The surface that the binder covers is a patch of strands and loops on a bacterial FHA domain-containing protein, where tryptophan, leucine and glycine residues lie among serines and arginines. The binder is a 71-residue minibinder. All structures and binding effects described here are computed estimates and await confirmation by experiment.

Target sequence: MPTDTDVKGAPDAPKRAFIRVLGGALCGGVWQIDSDPIVIGSAADVSVSLPDPLAGDRHAGIRYHQGSWQVHDLTGGGLMVNDIPTSTRTLSGGEILMIGSTELQFCLIDPRRRSADAASIEQESPQGQSESVVVLELVVEQGDHRDLGRKIDILNDSVITLGRAAQADLSLHDCLSSRRHCRIQNGSSGVEITDLQSLNGTHLEGSLIDTAALRPGDLILIGKTAIRCLKPMTRGD

Starting binder sequence: MNPDGDYVLSIILKKKKGNSPIINYHFRGDEEKIKKSARKILKYAKRYNMKLIELRVYEEDDPEIEVEIDL

Backbone model:
């Protein structure tokens, strides 16, 4: 029988993660962190300094320990994770931390998206298919109130652009997204998402991506908008 | 600055010890809002003794077209 033991015994490669500010002071800021323990707070001598008078001097600690990321409240009750008061919790990517009035997302991943020119979107229309089938459904779960609950179906023959531009197929009210942020299409190996050299990057399950497969259950983050991938509902015609 | 245009304020900071932020804001062509946001980030950088590596304002669709702002 196969075993997973050979992978578990290796020394960990350097682990990296990111913290994105979604609201409050420094909204839009991105920090890269590594496996060394870090402290987030309002003091000048912590790893991630927030200009937030409601944040504790040393508010929360994050570390990679025994194969997982963990967050620890350092204020005796002032940390919220996904709206739940939290003393200690394992982080798996995508969690929203509330520290003072600052809203942060914990994100897995390397490599960091570099600023690049806003190149024109490649428009590759598939040669016509006579029958369209929904292969994935996207639903906005977090973001601007005007975007919440919006849905878009990914068809087997479609190319869908997401972003802030009015012409995007899913046009978001999100000042942290690029006009043409990312593209989703059904490729030869299934549905794929491709970052279009966005300024703030495209994250999938907390990891920054260039191109990645999309599957039901995945969470896409662009700017401060979170989009869930769902298996399409079966319906009779 | 074109008031109907789209612009990016891009700021890269460097913290001597600890983690350093990168910040990108999208704006319409409203120079005073861009300046206000930039001043906030520069105050933050000064307060936390961070080095300013880069501050750019450029057209979103043509990043070679930079706009100088007077802070």

In the starting model, the binder's second strand pairs with a target strand through a backbone hydrogen bond from binder I22 to target V30. The binder's first helix offers Y44 and Y48 to the region around target P51, while binder D6, E60 and D61 meet target arginines.

The first candidate combines D6E in the first strand with N19V in a loop, and predicted binding after these swaps is about the same. The longer acid keeps the salt bridge to target R164 but loses the one to R179. Valine gives up a hydrogen bond to the backbone of target Q32 and adds packing against I33 and S47. Gains and losses may cancel, and neither swap is kept.

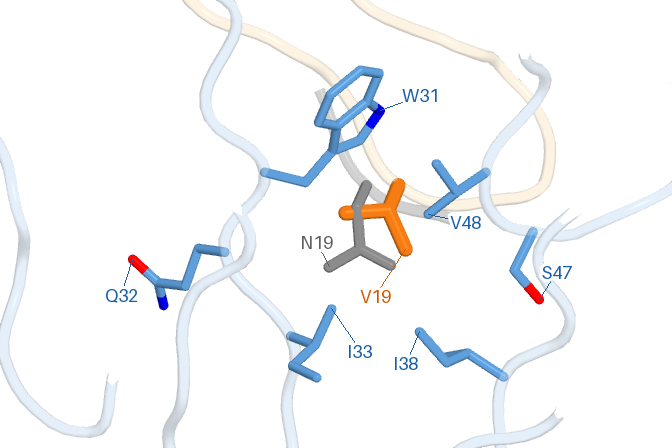
Binder swap N19V, with the old side chain in gray, the new one in orange and target residues including W31, Q32, I33 and S47 in blue. Each close-up shows one of several predicted models, with close polar atoms joined by dashes; the text follows the consensus of the predictions, so the two can differ.

When Y44V is introduced into the first helix, predicted binding declines. The tyrosine rests against target L26 and P51 and hydrogen-bonds to the backbone of S49. The variant cannot be placed reliably, but valine is probably too short to span these residues, and it has no hydroxyl. Y44 stays.

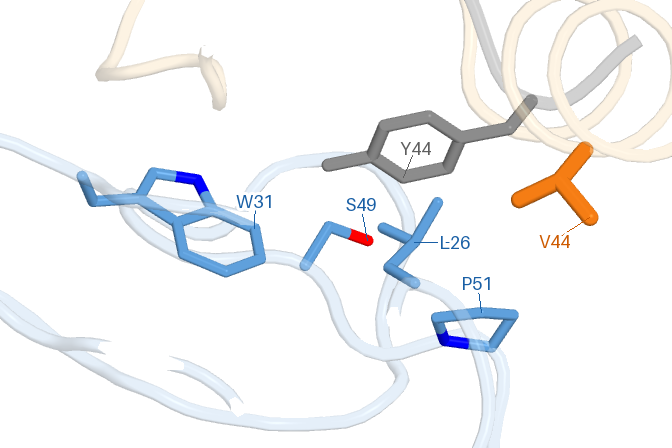
Binder swap Y44V beside target L26, W31, S49 and P51.

It seems from the prediction that Y44I is unfavorable to binding. Isoleucine is a carbon larger than valine, yet its complex is also uncertain. Hydrophobicity alone apparently cannot replace the reach, flat ring and hydroxyl of tyrosine, and the swap is dropped.

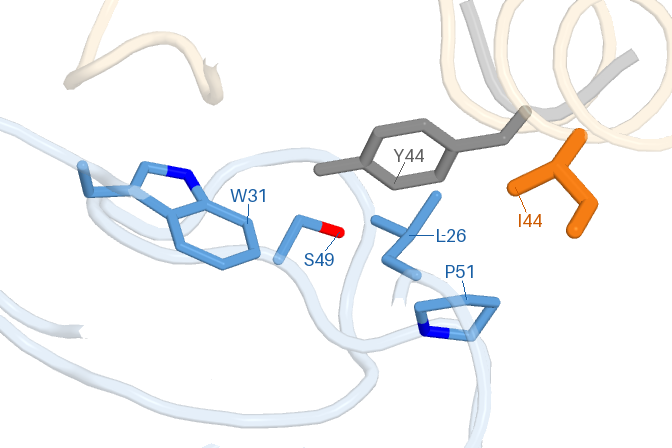
Binder swap Y44I beside target L26, W31, S49 and P51.

E60R, in a loop, leaves the design a weaker predicted binder. The glutamate forms a salt bridge with target R164 and a hydrogen bond to the backbone of R179. Arginine's contacts are unresolved, but a positive charge here would plausibly turn attraction into repulsion. E60 is retained.

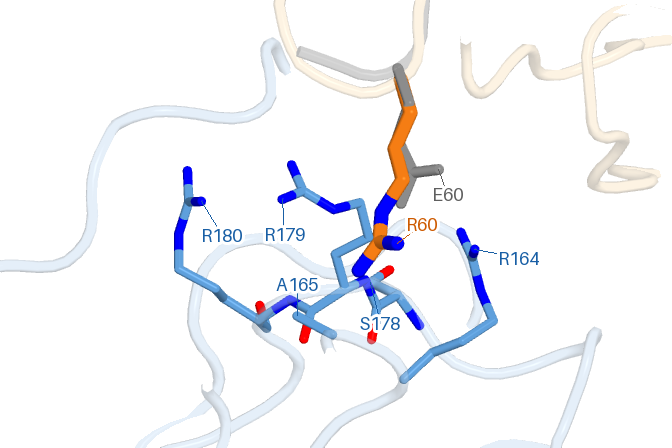
Binder swap E60R, overlaid on the earlier pose near target R164, R179 and R180.

With Y44F and P63Q installed, the binder is expected to prove inferior. Phenylalanine keeps the ring but lacks the hydroxyl that bonds to target S49. Binder P63 has no lasting target contact, though proline may stiffen its loop. No dependable structure emerges, either swap could be responsible, and both are discarded.

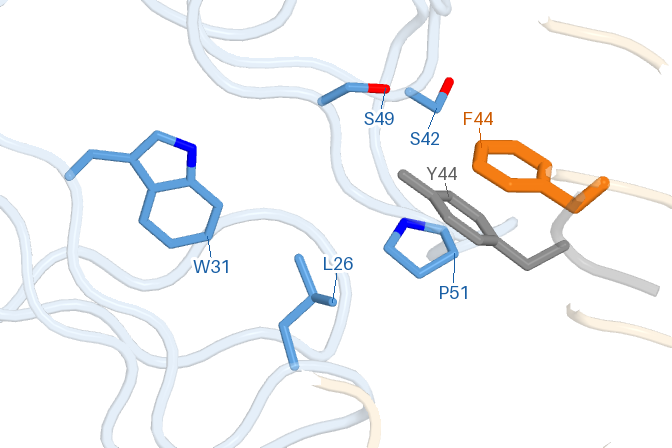
Binder swap Y44F among target L26, W31, S42, S49 and P51.

Due to N24D and E60Q, the modelled interaction is undermined. Binder N24, on the second strand, lies against target L199, where a charge may be unwelcome, and glutamine at position 60 cannot form a salt bridge with target R164. Both explanations are tentative because the variant's placement is uncertain. The starting design stands.

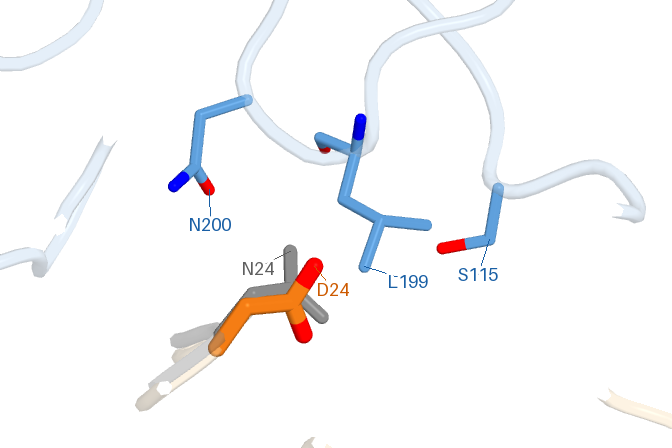
Binder swap N24D, overlaid on the earlier pose near target S115, L199 and N200.

Computed binding after S20L and I23V, both in the second strand, is weaker. Binder S20 only grazes target V30 and W31, while binder I23 sits against target G29. Leucine might crowd the paired strands, or valine might cover the glycine less well, but there is no reliable model to decide. Neither is kept.

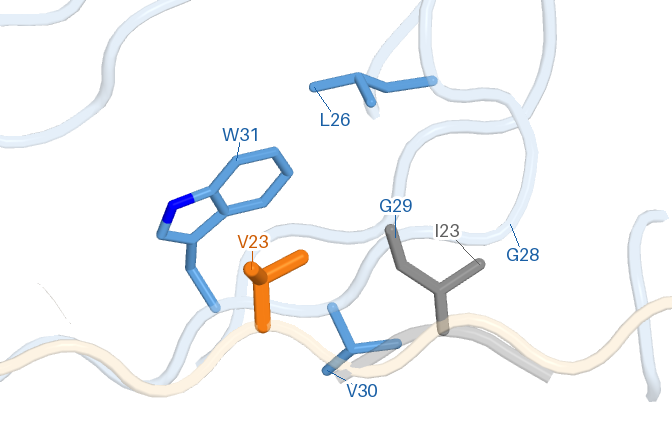
Binder swap I23V, overlaid on the earlier pose near target L26, G29 and W31.

When S20T alone is introduced, predicted binding declines. Threonine preserves the hydroxyl and adds just a methyl group, yet the binder no longer has a well-defined position. Serine's faint contacts do not explain this, although the site may tolerate little extra bulk. S20 stays.

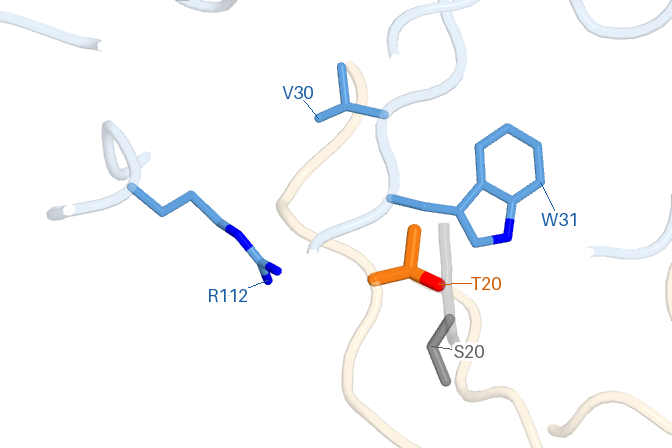
Binder swap S20T, overlaid on the earlier pose near target V30, W31 and R112.

Y48M, in the first helix, appears unfavorable to computed binding. The tyrosine lies against target A44, S49 and P51 and hydrogen-bonds to the backbones of S42 and L50. Where methionine would sit is unclear, but a flexible chain with neither ring nor hydroxyl is unlikely to reproduce that arrangement. The swap is set aside.

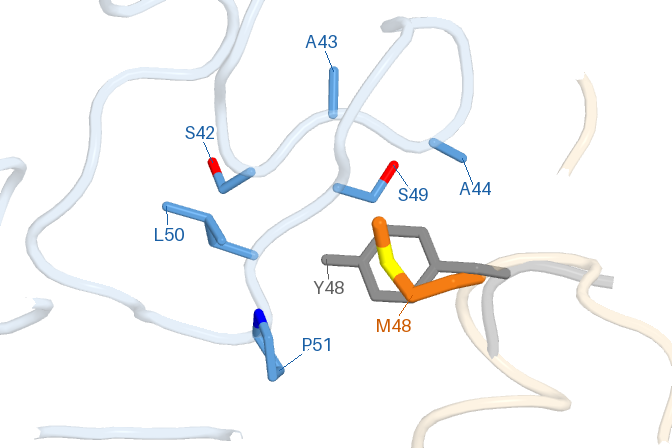
Binder swap Y48M, overlaid on the earlier pose near target S42, A44, S49, L50 and P51.

Y58I, in the third strand, leaves the design a stronger predicted binder. The tyrosine merely brushes target L199 and isoleucine makes no persistent contact, so local contacts do not explain the gain. The binder does shift: its N19 trades contacts with target W31 and Q32 for a backbone hydrogen bond to S35, and its P21 meets target I33 and S47. The effect may therefore be indirect. This candidate becomes the best design so far.

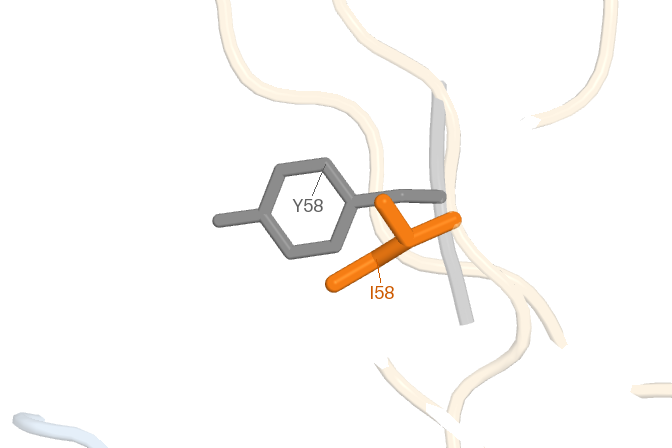
Binder swap Y58I, with the old binder overlaid on the new pose and no target residue close enough to draw.

With S20I and E54K added to that design, the binder is expected to prove far inferior. Binder S20 now only skims target S47, binder E54 on the third strand has no regular target partner, and the variant cannot be positioned with confidence. Bulk at position 20 is again a suspect, but the charge reversal may also contribute. Both swaps are dropped.

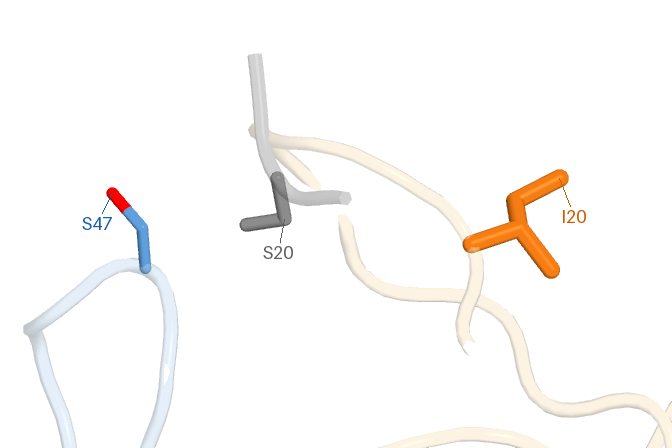
Binder swap S20I, overlaid on the earlier pose near target S47.

Due to I23F, the modelled interaction is greatly reinforced. In the current pose isoleucine touches target G29 and W31, whereas phenylalanine covers L26 and G29. Glycine leaves the target backbone exposed, and a flat ring probably suits that surface while reaching the nearby leucine. The pose shifts again, and binder N19 exchanges its hydrogen bond to target S35 for bonds to W31, Q32 and S47. I23F is carried forward with Y58I.

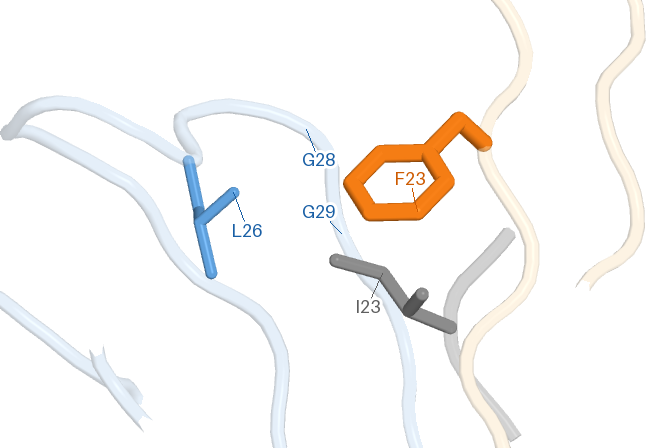
Binder swap I23F near target L26, G28 and G29, with the old binder overlaid on the new pose.

Predicted binding after K15R and Y44R is much weaker. Binder K15, in a loop, hydrogen-bonds to target S49 and the backbone of A44, and arginine keeps its charge but alters the geometry. At binder position 44, arginine brings charge to the nonpolar target L26 and P51. Harm there would fit the other Y44 swaps, but the new contacts are unknown and the effects cannot be separated. Neither swap is adopted.

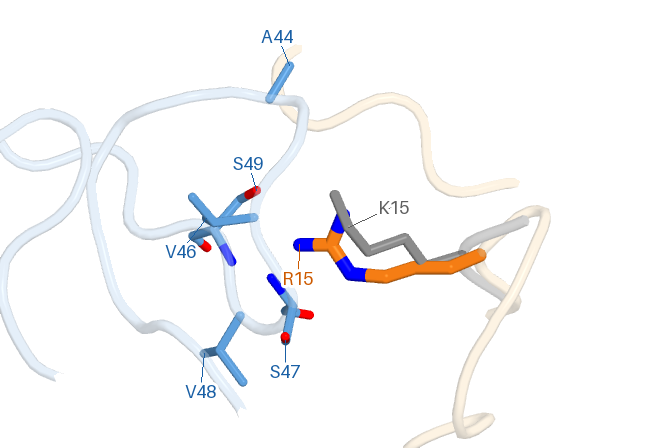
Binder swap K15R, overlaid on the earlier pose near target A44, V46, S47 and S49.

When N19V and N24D enter the best design so far, computed binding declines. Valine again forfeits the hydrogen bond to target Q32, while aspartate leaves target L199 for a salt bridge with R112. The binder shifts, its D6 losing contacts with target R164 and R179 and its V8 parting from target L199. The new salt bridge apparently does not repay these losses, and the pair is rejected.

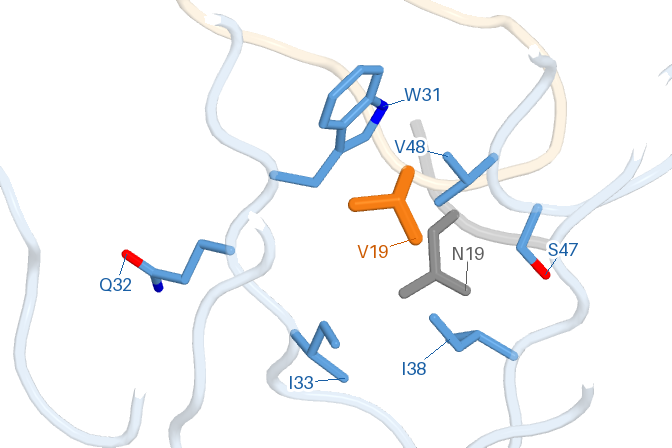
Binder swap N19V among target W31, Q32, S47 and V48.

It seems from the prediction that K15E is strongly unfavorable to binding. Lysine donates hydrogen bonds to target A44 and S49, whereas glutamate cannot donate to a backbone carbonyl and makes only glancing contact with target S47. Binder N19 also loses its bonds to target W31 and S47, and binder E60 its salt bridge with target R179. This suggests that K15 helps seat more than its own loop, and it is retained.

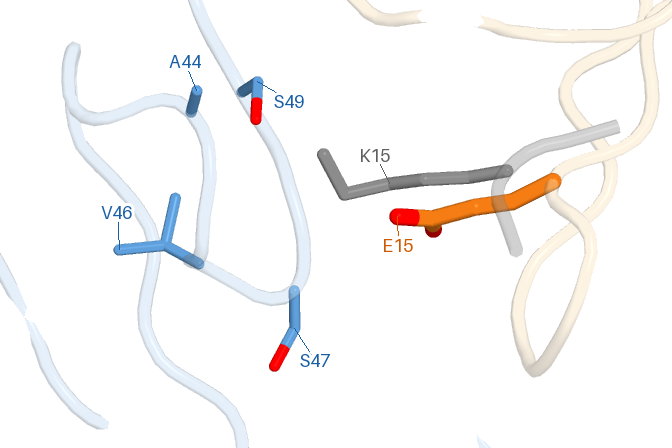
Binder swap K15E beside target A44, V46, S47 and S49.

Y48W leaves the design a much weaker predicted binder. Tryptophan still contacts target A44, S49 and P51 and gains a hydrogen bond to S49, but the bonds to the S42 and L50 backbones disappear. Binder R47 also parts from target P51. Together with Y48M, this implies that the site prefers tyrosine's shape and hydroxyl to general bulk. Y48 stays.

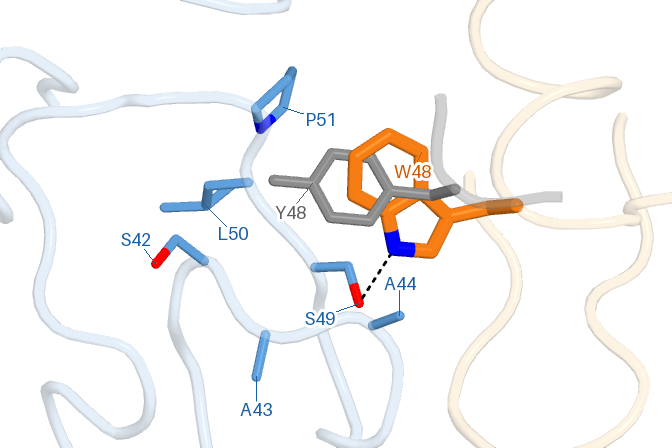
Binder swap Y48W among target S42, A44, S49, L50 and P51.

With P21I installed in the second strand, the binder is expected to prove roughly equivalent. Isoleucine extends proline's contact with target W31 to G29, and binder S20 gains backbone pairing with target Q32. Binder N19, however, loses its hydrogen bonds to target W31, Q32 and S47. The exchange appears even, and the swap is not kept.

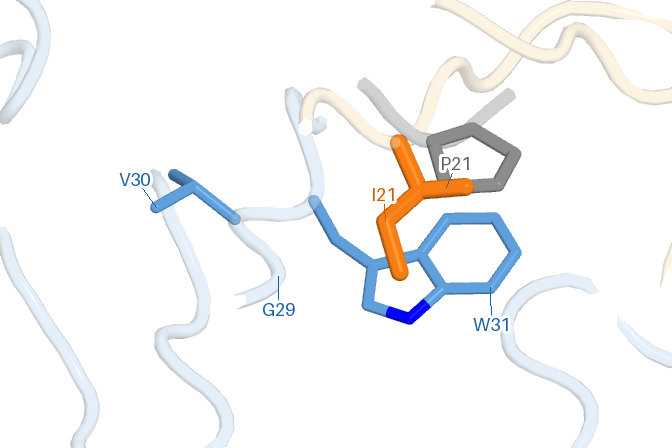
Binder swap P21I beside target G29, V30 and W31.

Due to P21L and H26G, both in the second strand, the modelled interaction is reinforced. Leucine spreads across target G29, V30 and W31, where proline meets only W31. Glycine sheds histidine's hydrogen bonds to target R164 and S178 and all of its packing, but preserves the backbone bond to C175. Meanwhile binder K15 settles against target W31 and S47, and binder N19 moves its hydrogen bonding to target D34. Broader packing by leucine or relief of crowding by glycine could account for the gain, but neither swap is tested alone. Both are kept.

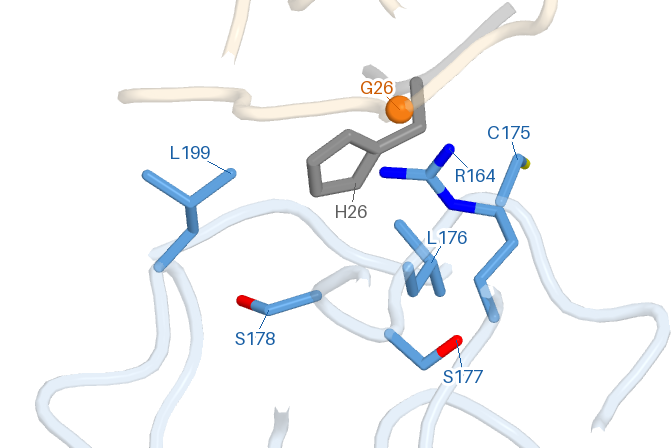
Binder swap H26G among target R164, C175, L176, S178 and L199.

The best design overall thus carries P21L, I23F, H26G and Y58I. It is predicted to bind far better than the starting design, and its interface is modelled with confidence.

Final binder sequence: MNPDGDYVLSIILKKKKGNSLIFNYGFRGDEEKIKKSARKILKYAKRYNMKLIELRVIEEDDPEIEVEIDL

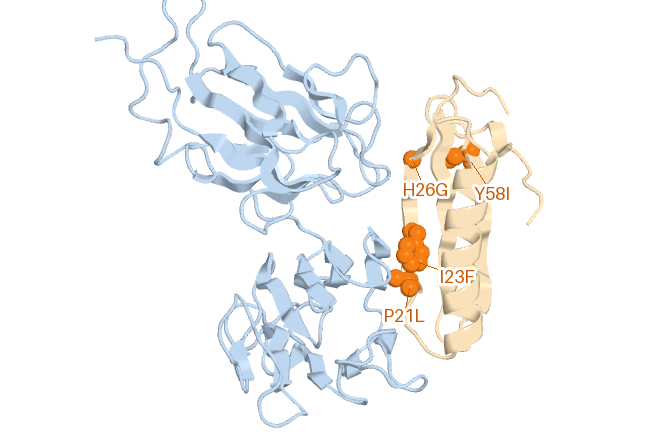
The whole final complex, with the target in pale blue, the binder in pale orange and the side chains that differ from the start as orange spheres.

Against this target, the predictions favor a binder whose second strand bonds backbone to backbone, from positions 20, 22 and 26 to target Q32, V30 and C175. Along that strand they favor a small serine at 20 and an aromatic ring at 23, which covers target L26, G28 and G29. Leucine at 21 and glycine at 26 are supported as a pair, and isoleucine is preferred to tyrosine at 58, just off the interface. On one side, binder tyrosines 44 and 48 flank target P51, and lysine 15 donates hydrogen bonds to target A44, V46 and S49. On the other, acids at binder positions 6, 60 and 61 complement the patch formed by target R164 and R179. The predictions argue against replacing either helix tyrosine, reversing the charge at 15 or 60, or enlarging residue 20, and more tentatively against aspartate at 24, which is tested only alongside other swaps.